# An antibody Fv against a Mobiluncus Fic family protein

A glutamate sits on a helix of the target, a Fic family protein from Mobiluncus, with an arginine beside it and another glutamate one turn along. The starting antibody Fv faces this charged patch.

Target sequence, possibly a single domain: MLLIRLGGHDPSPPQVTTQVERLLEKLKAGQELSAKELIDSLRLASCAYFRKAYMVPALESGLIGMTIPDKPQS

Starting design: VH: EVQLLESGGGLVQPGGSLRLSCAASGFTISDRRMAWVRQAPGKGLEWVSRILGSVDLTHYADSVKGRFTISRDNSKNTLYLQMNSLRAEDTAVYYCAGEEYIPVPGPDPDSYKYEVHWGQGTLVTVSS VL: DIQMTQSPSSLSASVGDRVTITCRASQSVYSRLAWYQQKPGKAPKLLIYKASSLQTGVPSRFSGSGSGTEFSLTISGLQPDDFATYYCQQMFRPPYTFGQGTKVEIK

This is the structural model for those sequences.
């Protein structure tokens, strides 16, 4: 399962859309959420729409990143 | 009840500085998009700046970039606009606005209700 | 930046008339468009969001339509309370620009 978190860089993208802004509002510093958790929180009807309008643009802009949960660490 | 109250407007000379405040009650400003919108006397609305709720992502209109800084103090639940190098064309009523996108079920893949609250504005006059 | 152009700049109409104000975006804003009403000395009041969604408490004589680059606000059965200036605002990406406004005057 991949998790989504805020990116660690200084954002300056001219293409930050309202959809991307809504996604960022669901993530707090240090928080990791699954795509399903974000889709549910945003009340979206389509997984494909979430990826196209929210996740992919935010990843390409460096505003979010993806992680794999590290279960052995604590 | 959501309320926004701007303050800090007044008369200032060209090249001067002024800091506007927008005190919020009825919601937590770090949970909302906060924006400044201005209106010169007899003119239309001009979007100035916004700060995104849970992160400090900021954007500015080109007309103010490099001179104005939007910020917030979460402990005071207050939004600020620091205005430096003021010019006559910055003369306007400055409004504070708070926005929220509330997800709702619906036939649209991206269904939401949009809420926005406005303050009543504070006048900034830049004149010799 | 996305430029928003309203037409007309002003209009005069009688109570009961149907009036239409248009707004054109310099590039697609999809359906991310809001319409505001403003009376002198007051903060703007949201009428329509997402191009066609009527805000709670706004009379049903107001309606919005369009997507992409072309949008319209229609007032069906103009009332004296509708004498105001109307603005569109694109809500797609910053800077979240407004149109220049349309002043509606009652004959």
């Amino acid at each position: 399962m991949l998790l989504i978190r805020l990116g660690g860089h200084d954002p300056s993208p001219p293409q930050v859309t309202t959809q991307v802004e809504r996604l960022l509002e669901k993530l707090k510093a240090g928080q990791e959420l699954s795509a399903k958790e974000l889709i549910d929180s945003l009340r979206l009807a389509s997984c494909a729409y979430f990826r196209k309008a929210y996740m992919v643009p935010a990843l390409e802009s460096g505003l979010i990143g993806m992680t794999i949960p590290d279960k052995p660490q604590s | 009840e959501v309320q926004l109250l701007e303050s800090g407007g007044g008369l200032v000379q060209p090249g001067g500085s002024l800091r506007l405040s927008c005190a919020a009650s009825g919601f937590t400003i770090s949970d909302r998009r906060m924006a400044w919108v201005r209106q010169a006397p007899g003119k239309g609305l001009e979007w100035v700046s916004r700060i995104l709720g849970s992160v400090d992502l900021t954007h500015y209109a080109d007309s103010v970039k490099g001179r104005f800084t939007i910020s917030r103090d979460n402990s005071k639940n207050t939004l600020y606009l620091q205005m430096n190098s003021l010019r006559a064309e910055d003369t306007a009523v400055y409004y504070c606005a708070g926005e929220e996108y509330i997800p709702v079920p619906g036939p649209d893949p991206d269904s939401y209700k949009y809420e926005v609250h406005w303050g009543q504005g504070t006048l900034v006059t830049v004149s010799s | 930046d996305i430029q928003m152009t309203q037409s007309p700049s002003s209009l005069s109409a009688s109570v009961g008339d149907r009036v239409t104000i248009t707004c054109r975006a310099s590039q697609s804003v999809y359906s991310r468009l809001a319409w505001y009403q403003q009376k002198p000395g007051k903060a703007p009041k949201l009428l329509i969001y997402k191009a066609s969604s009527l805000q709670t408490g706004v009379p049903s004589r107001f309606s919005g339509s369009g997507s992409g680059t072309e949008f319209s606000l229609t007032i069906s059965g103009l009332q004296p309370d509708d004498f105001a200036t109307y603005y569109c605002q694109q809500m797609f990406r910053p800077p979240y620009t407004f149109g220049q406004g349309t002043k509606v005057e009652i004959k």

Numbering is sequential along each chain, so these target residues are Glu21, Arg22 and Glu25. All structures and outcomes here are computed from models of the interface, not measured. Each variant is built on the running best, initially the starting design.

## Heavy-chain glycine 53 to alanine, valine 55 to isoleucine, tyrosine 101 to aspartate; light-chain methionine 91 to leucine

Problem: True or false: with these mutations, predicted binding falls below the starting design's.

Solution: False; it improves, and this variant becomes the running best. Heavy-chain Tyr101 packs against target Thr18 and Arg22, whereas aspartate pairs with Arg22 in a salt bridge. Heavy-chain Ala53 gains packing and a backbone hydrogen bond with target Glu25, and Ile55 trades target Leu6 for Leu24. Light-chain Leu91 keeps its backbone bond to target Thr18. Charge pairing plausibly helps, but no mutation is tested alone.

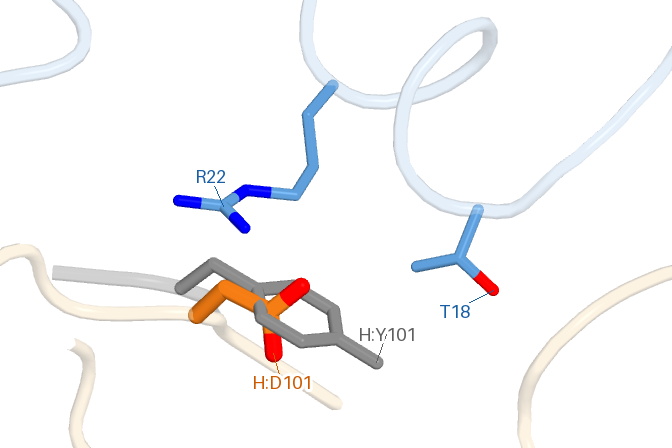
Heavy-chain tyrosine 101 to aspartate, with the old side chain gray, the new orange, and target Thr18 and Arg22 blue. Dashes in these pictures mark polar contacts in a single prediction; the text goes by what most predictions agree on, which may be fewer bonds.

## Heavy-chain leucine 52 to asparagine; light-chain leucine 91 to tyrosine

Problem: Tell me if this pair compromises predicted binding.

Solution: Yes, it does. Heavy-chain Leu52 lies against target Glu21, Leu24 and Glu25, packing that polar asparagine may not reproduce. The variant has no reliable pose to confirm this.

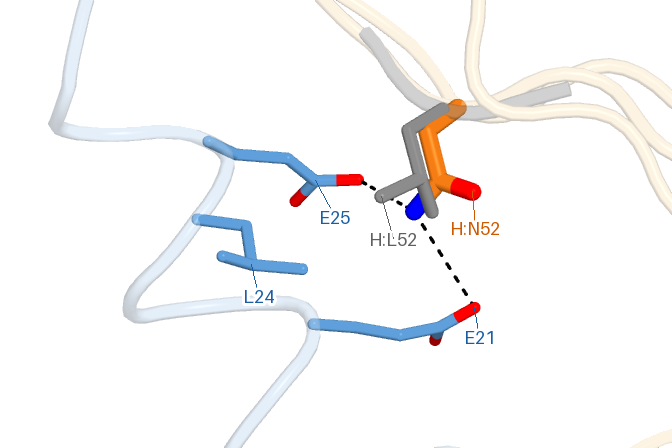
Heavy-chain leucine 52 to asparagine, with target Glu21, Leu24 and Glu25.

## Light-chain arginine 32 to asparagine, phenylalanine 92 to tyrosine

Problem: True or false: this variant is modelled to bind less tightly than the running best.

Solution: False; predicted binding tightens, and both mutations carry forward. Light-chain Arg32 packs on target Gln19 but sits near the like-charged Arg22, so neutral asparagine probably relieves repulsion. Light-chain Tyr92 keeps the packing on target Thr17 and one of two hydrogen bonds to Thr18.

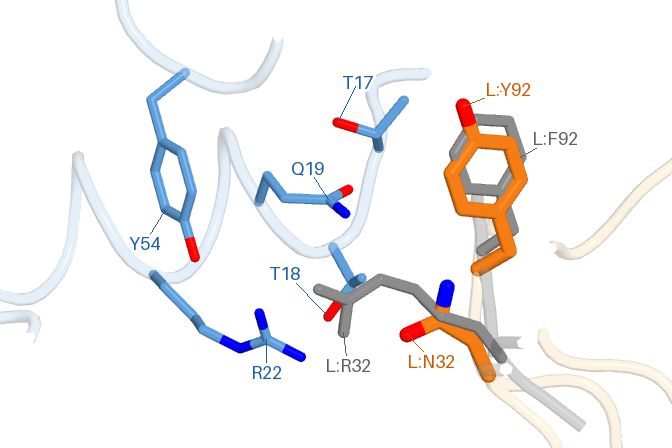
Light-chain phenylalanine 92 to tyrosine and arginine 32 to asparagine, with target Thr17, Thr18, Gln19 and Arg22.

## Light-chain leucine 91 to tyrosine, tyrosine 96 to phenylalanine

Problem: If only these residues changed, would predicted binding remain the same?

Solution: No, it would drop sharply. Light-chain Tyr91 gains a backbone hydrogen bond to target Thr18, but Phe96 lacks the hydroxyl that bonds to target Glu21. Depriving that carboxylate of a partner is the likelier cost.

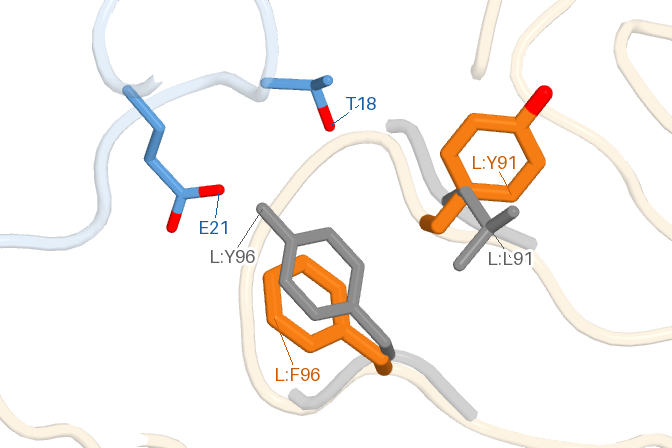
Light-chain tyrosine 96 to phenylalanine and leucine 91 to tyrosine, with target Thr18 and Glu21.

## Heavy-chain leucine 52 to isoleucine, aspartate 56 to phenylalanine, tyrosine 112 to serine; light-chain leucine 91 to aspartate

Problem: Would this variant lose grip in the model?

Solution: Yes, its predicted grip loosens greatly. Heavy-chain Leu52 packs on the target helix and Tyr112 hydrogen-bonds to target Arg22, while the other two positions hardly make contact. With no trustworthy pose, the cause stays open.

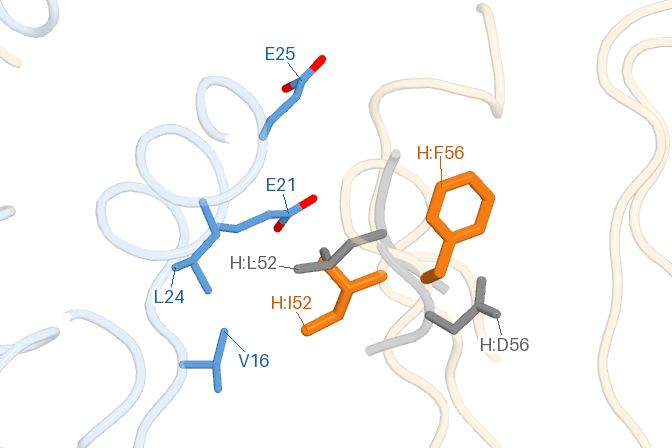
Heavy-chain leucine 52 to isoleucine and aspartate 56 to phenylalanine, with target Val16, Glu21, Leu24 and Glu25.

## Heavy-chain arginine 33 to glycine, proline 105 to alanine

Problem: Could these mutations tighten the predicted hold?

Solution: No, it becomes far looser. Heavy-chain Arg33 forms salt bridges with target Glu21 and Glu25, and glycine loses both, the probable cause. Heavy-chain residue 105 only grazes target Arg43 either way.

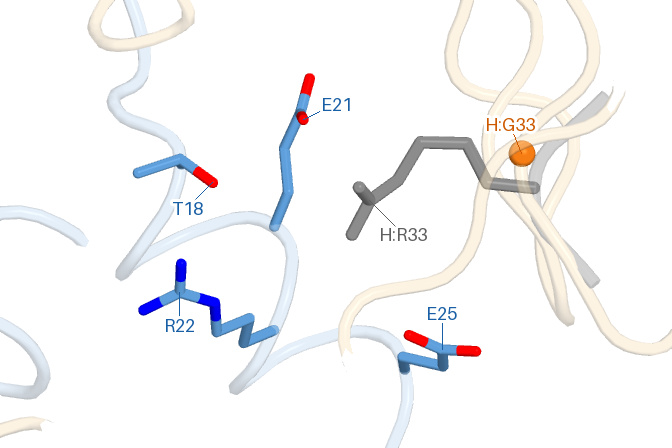
Heavy-chain arginine 33 to glycine, with target Glu21, Arg22 and Glu25.

## Heavy-chain aspartate 110 to methionine, tyrosine 112 to glutamine

Problem: True or false: this variant's predicted binding falls short of the running best's.

Solution: True, by a wide margin. Heavy-chain Asp110 makes a salt bridge with target Arg22 and hydrogen bonds with Tyr49 and Tyr54; methionine retains only packing on Leu44. Heavy-chain Gln112 leaves target Arg22 for Arg43. Dismantling this polar network likely explains the loss.

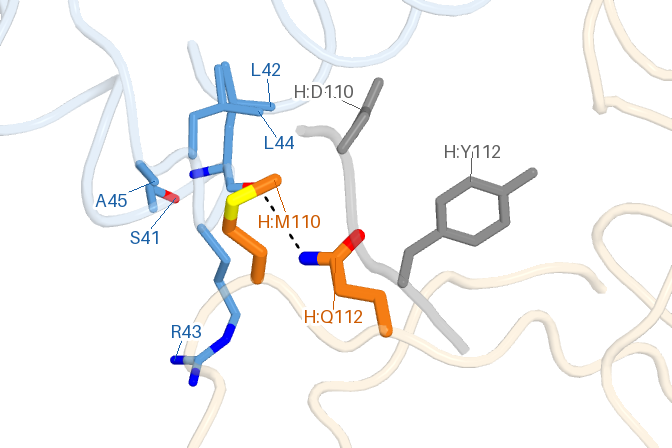
Heavy-chain aspartate 110 to methionine and tyrosine 112 to glutamine, with the old binder overlaid on the new pose near target Leu42, Arg43 and Leu44.

## Heavy-chain leucine 57 to glycine, tyrosine 112 to tryptophan; light-chain asparagine 32 to leucine, arginine 93 to alanine

Problem: Tell me if these mutations compromise modelled binding.

Solution: Yes, severely. Glycine and alanine remove the side chains with which heavy-chain Leu57 meets target Pro13 and light-chain Arg93 meets target Gln15 and Thr17. The new pose is too uncertain to apportion blame.

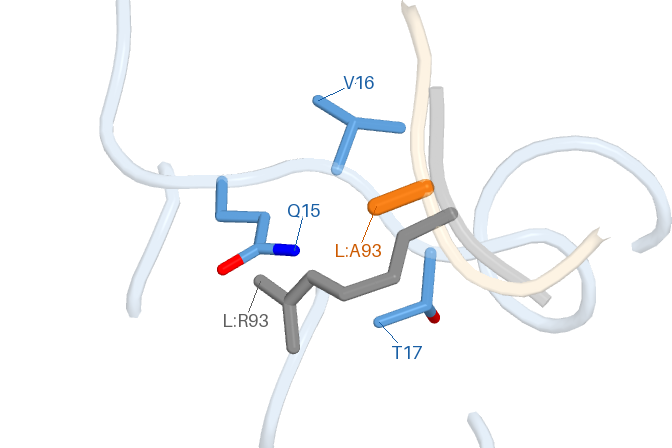
Light-chain arginine 93 to alanine, with target Gln15, Val16 and Thr17.

## Heavy-chain arginine 50 to histidine, leucine 52 to glutamate; light-chain tyrosine 92 to phenylalanine, arginine 93 to phenylalanine

Problem: True or false: this variant is expected to bind less tightly.

Solution: True, much less. Heavy-chain Arg50 forms a salt bridge with target Glu21 that mostly neutral histidine is unlikely to keep, and heavy-chain Glu52 would bring acid near acid. Both explanations are inferences, as no dependable pose emerges.

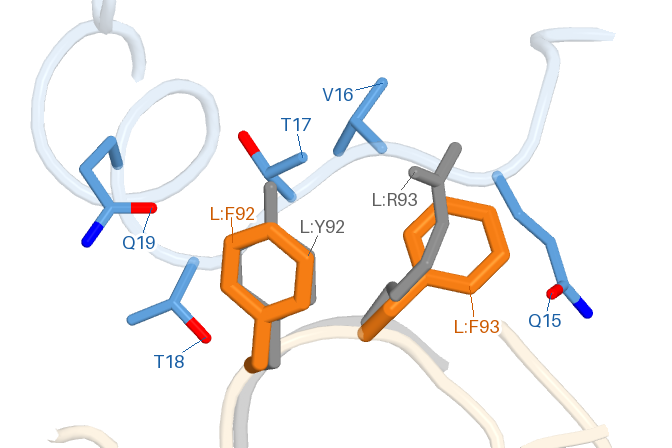
Light-chain tyrosine 92 and arginine 93 to phenylalanine, with target Gln15, Thr17 and Thr18.

## Heavy-chain proline 105 to alanine; light-chain tyrosine 96 to lysine

Problem: With only these differences, would computed binding stay the same?

Solution: No, it would increase, making this the running best. Light-chain Lys96 replaces tyrosine's hydrogen bond to target Glu21 with a salt bridge. That seems the likelier contributor, since heavy-chain Ala105 still only brushes target Arg43.

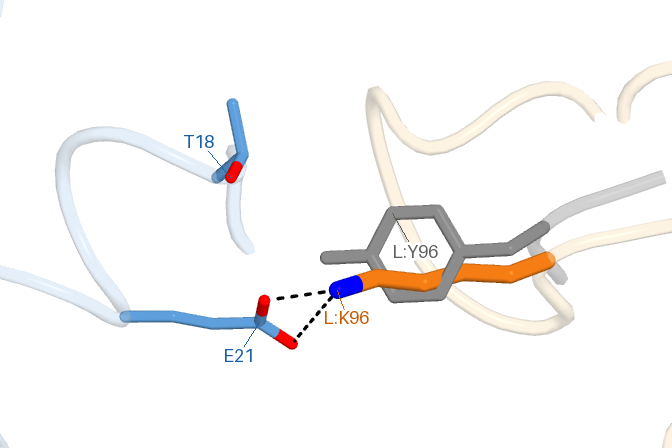
Light-chain tyrosine 96 to lysine, with target Thr18 and Glu21.

## Heavy-chain arginine 33 to glutamine, leucine 52 to lysine, isoleucine 55 to leucine; light-chain arginine 93 to tryptophan

Problem: If made, would this variant be expected to lose grip?

Solution: Yes, a great deal. Heavy-chain Gln33 lacks the charge that pairs with target Glu21 and Glu25, and heavy-chain Lys52 apparently cannot compensate. The model finds no convincing pose to check this against.

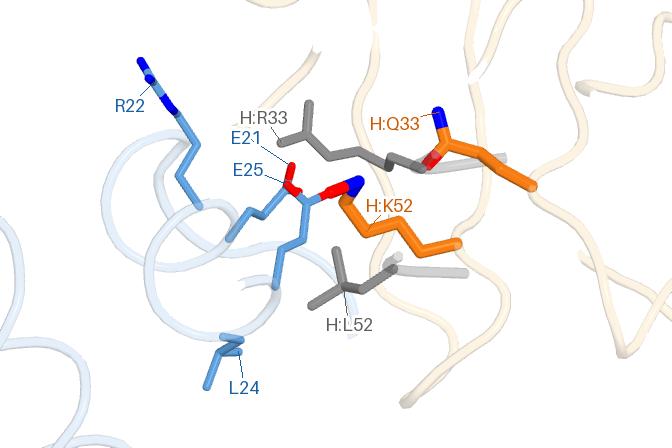
Heavy-chain leucine 52 to lysine and arginine 33 to glutamine, with target Glu21, Leu24 and Glu25.

## Heavy-chain leucine 52 to glycine, alanine 53 to valine, aspartate 101 to tyrosine; light-chain tyrosine 92 to phenylalanine

Problem: Could this combination give a tighter modelled hold?

Solution: No, a much looser one. Heavy-chain Gly52 loses the helix packing, Val53 the backbone bond to target Glu25, and Tyr101 the salt bridge to target Arg22. Light-chain Phe92 keeps tyrosine's contacts, which points toward the heavy-chain mutations.

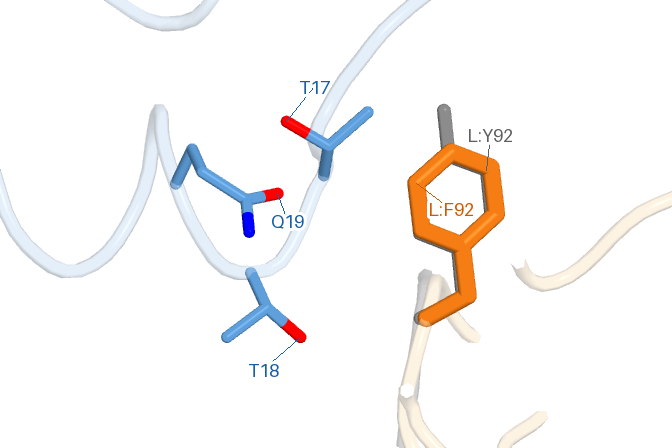
Light-chain tyrosine 92 to phenylalanine, with target Thr17, Thr18 and Gln19.

## Heavy-chain threonine 58 to arginine, valine 104 to glutamate, aspartate 110 to tryptophan; light-chain proline 94 to asparagine

Problem: True or false: these mutations weaken predicted binding.

Solution: True, greatly. Heavy-chain Trp110 packs on target Tyr49 but forfeits aspartate's salt bridge and hydrogen bonds, probably the main cost. Light-chain Asn94 gives up target Gln15 and Val16 to bond with Glu21. Neither new heavy-chain charge finds a steady target partner.

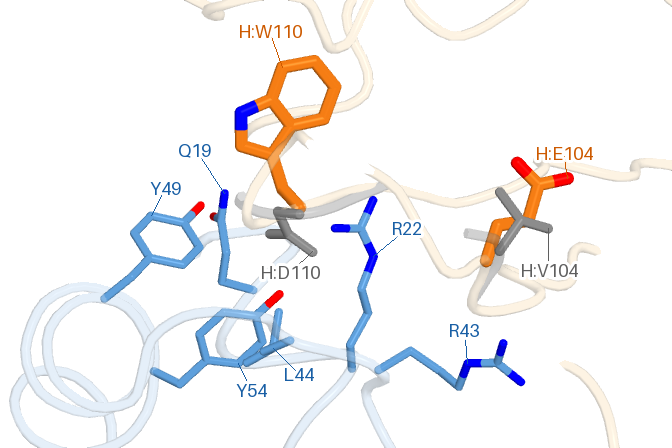
Heavy-chain aspartate 110 to tryptophan and valine 104 to glutamate, with target Arg22, Arg43, Tyr49 and Tyr54.

## Light-chain leucine 91 to isoleucine, proline 95 to aspartate

Problem: Tell me if this pair compromises computed binding.

Solution: Yes, it does. Neither position makes much contact before or after, so direct contacts explain little. Elsewhere, heavy-chain backbone bonds to target Glu25 and Ala45 disappear, suggesting an indirect shift.

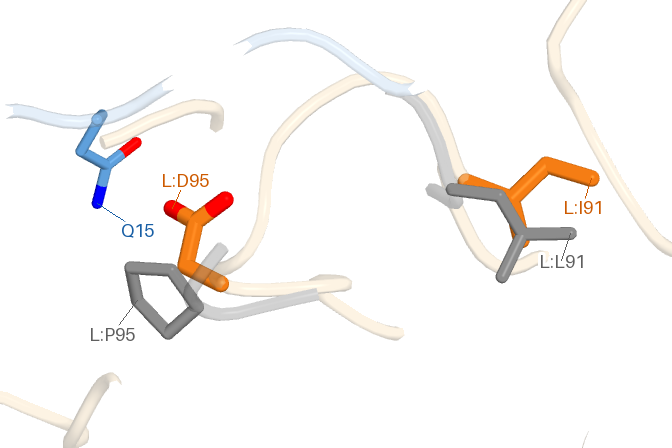
Light-chain leucine 91 to isoleucine and proline 95 to aspartate, with target Gln15.

## Heavy-chain serine 54 to arginine, proline 109 to methionine

Problem: True or false: this variant is predicted to bind less tightly.

Solution: False; predicted binding is roughly equal, and the running best stays. Heavy-chain Met109 still packs on target Tyr49 but loses the backbone bond to Ala45. A new hydrogen bond from heavy-chain Arg54 to the target's Glu25 backbone may offset that.

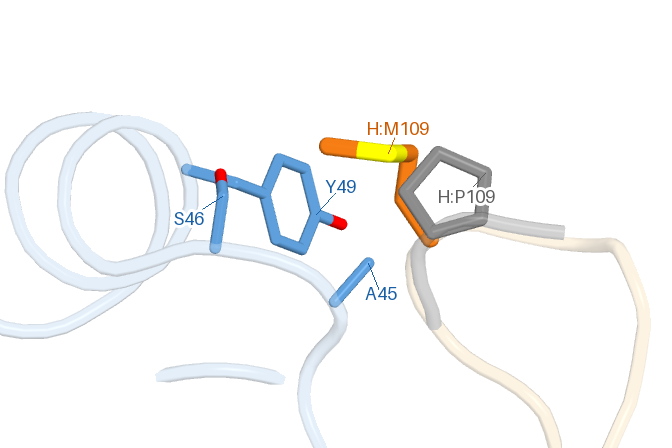
Heavy-chain proline 109 to methionine, with target Ala45, Ser46 and Tyr49.

## Heavy-chain threonine 58 to tryptophan, proline 109 to asparagine

Problem: With just these mutations, would modelled binding remain the same?

Solution: Yes, about the same, so neither carries forward. Heavy-chain Asn109 also keeps target Tyr49 and loses Ala45. Heavy-chain Trp58 adds packing and a backbone bond with target Pro11, perhaps an even trade.

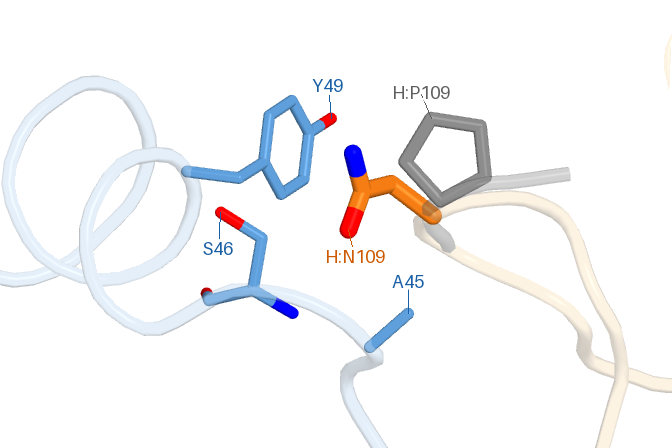
Heavy-chain proline 109 to asparagine, with target Ala45, Ser46 and Tyr49.

## Heavy-chain leucine 52 to phenylalanine, serine 54 to threonine

Problem: Would this variant's predicted grip loosen?

Solution: Yes, it would. Heavy-chain Phe52 reaches target Val16 but leaves Glu25, and heavy-chain Ala53 loses its backbone bond to that glutamate. Heavy-chain residue 54 remains peripheral, so the ring may simply fit less well.

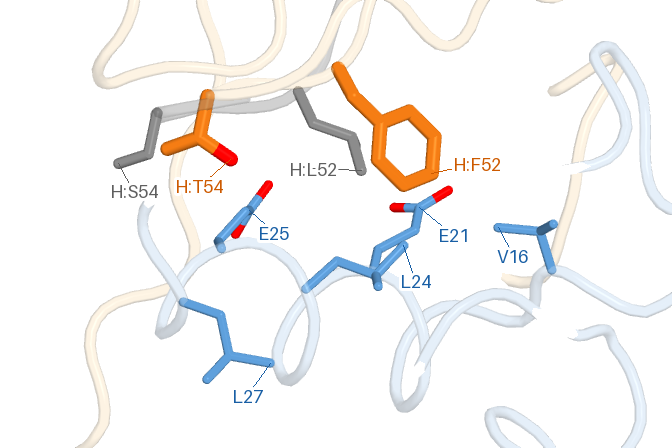
Heavy-chain leucine 52 to phenylalanine and serine 54 to threonine, with target Val16, Glu21, Leu24 and Glu25.

## The overall best and what this target wants

The overall best carries heavy-chain Ala53, Ile55, Asp101 and Ala105, and light-chain Asn32, Leu91, Tyr92 and Lys96. It is predicted to bind far better than the start, with a moderately confident interface.

Final design: VH: EVQLLESGGGLVQPGGSLRLSCAASGFTISDRRMAWVRQAPGKGLEWVSRILASIDLTHYADSVKGRFTISRDNSKNTLYLQMNSLRAEDTAVYYCAGEEDIPVAGPDPDSYKYEVHWGQGTLVTVSS VL: DIQMTQSPSSLSASVGDRVTITCRASQSVYSNLAWYQQKPGKAPKLLIYKASSLQTGVPSRFSGSGSGTEFSLTISGLQPDDFATYYCQQLYRPPKTFGQGTKVEIK

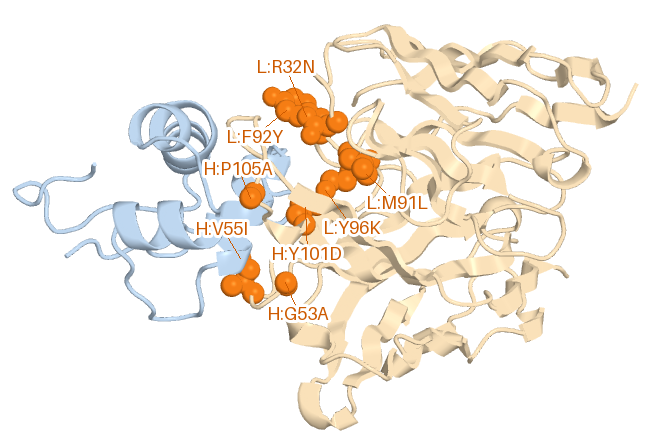
The final complex, target pale blue and binder pale orange, with side chains that differ from the start as orange spheres.

The predictions favor matching the helix's charges. Target Glu21 takes positive side chains from heavy-chain Arg33 and Arg50 and light-chain Lys96, with Arg33 also reaching target Glu25. Target Arg22 takes heavy-chain Asp101 and Asp110, the latter also bonding to target Tyr49 and Tyr54, and seems to prefer a neutral residue at light-chain 32.

They also favor leucine at heavy-chain 52, against target Leu24 and both glutamates: every replacement fares worse, though always alongside other mutations. Light-chain residue 92 suits an aromatic side chain on target Thr17, while heavy-chain 54, 58 and 109 appear more tolerant. The models discourage removing the charge at heavy-chain 33 or 110, or leaving light-chain 96 without a polar group for target Glu21.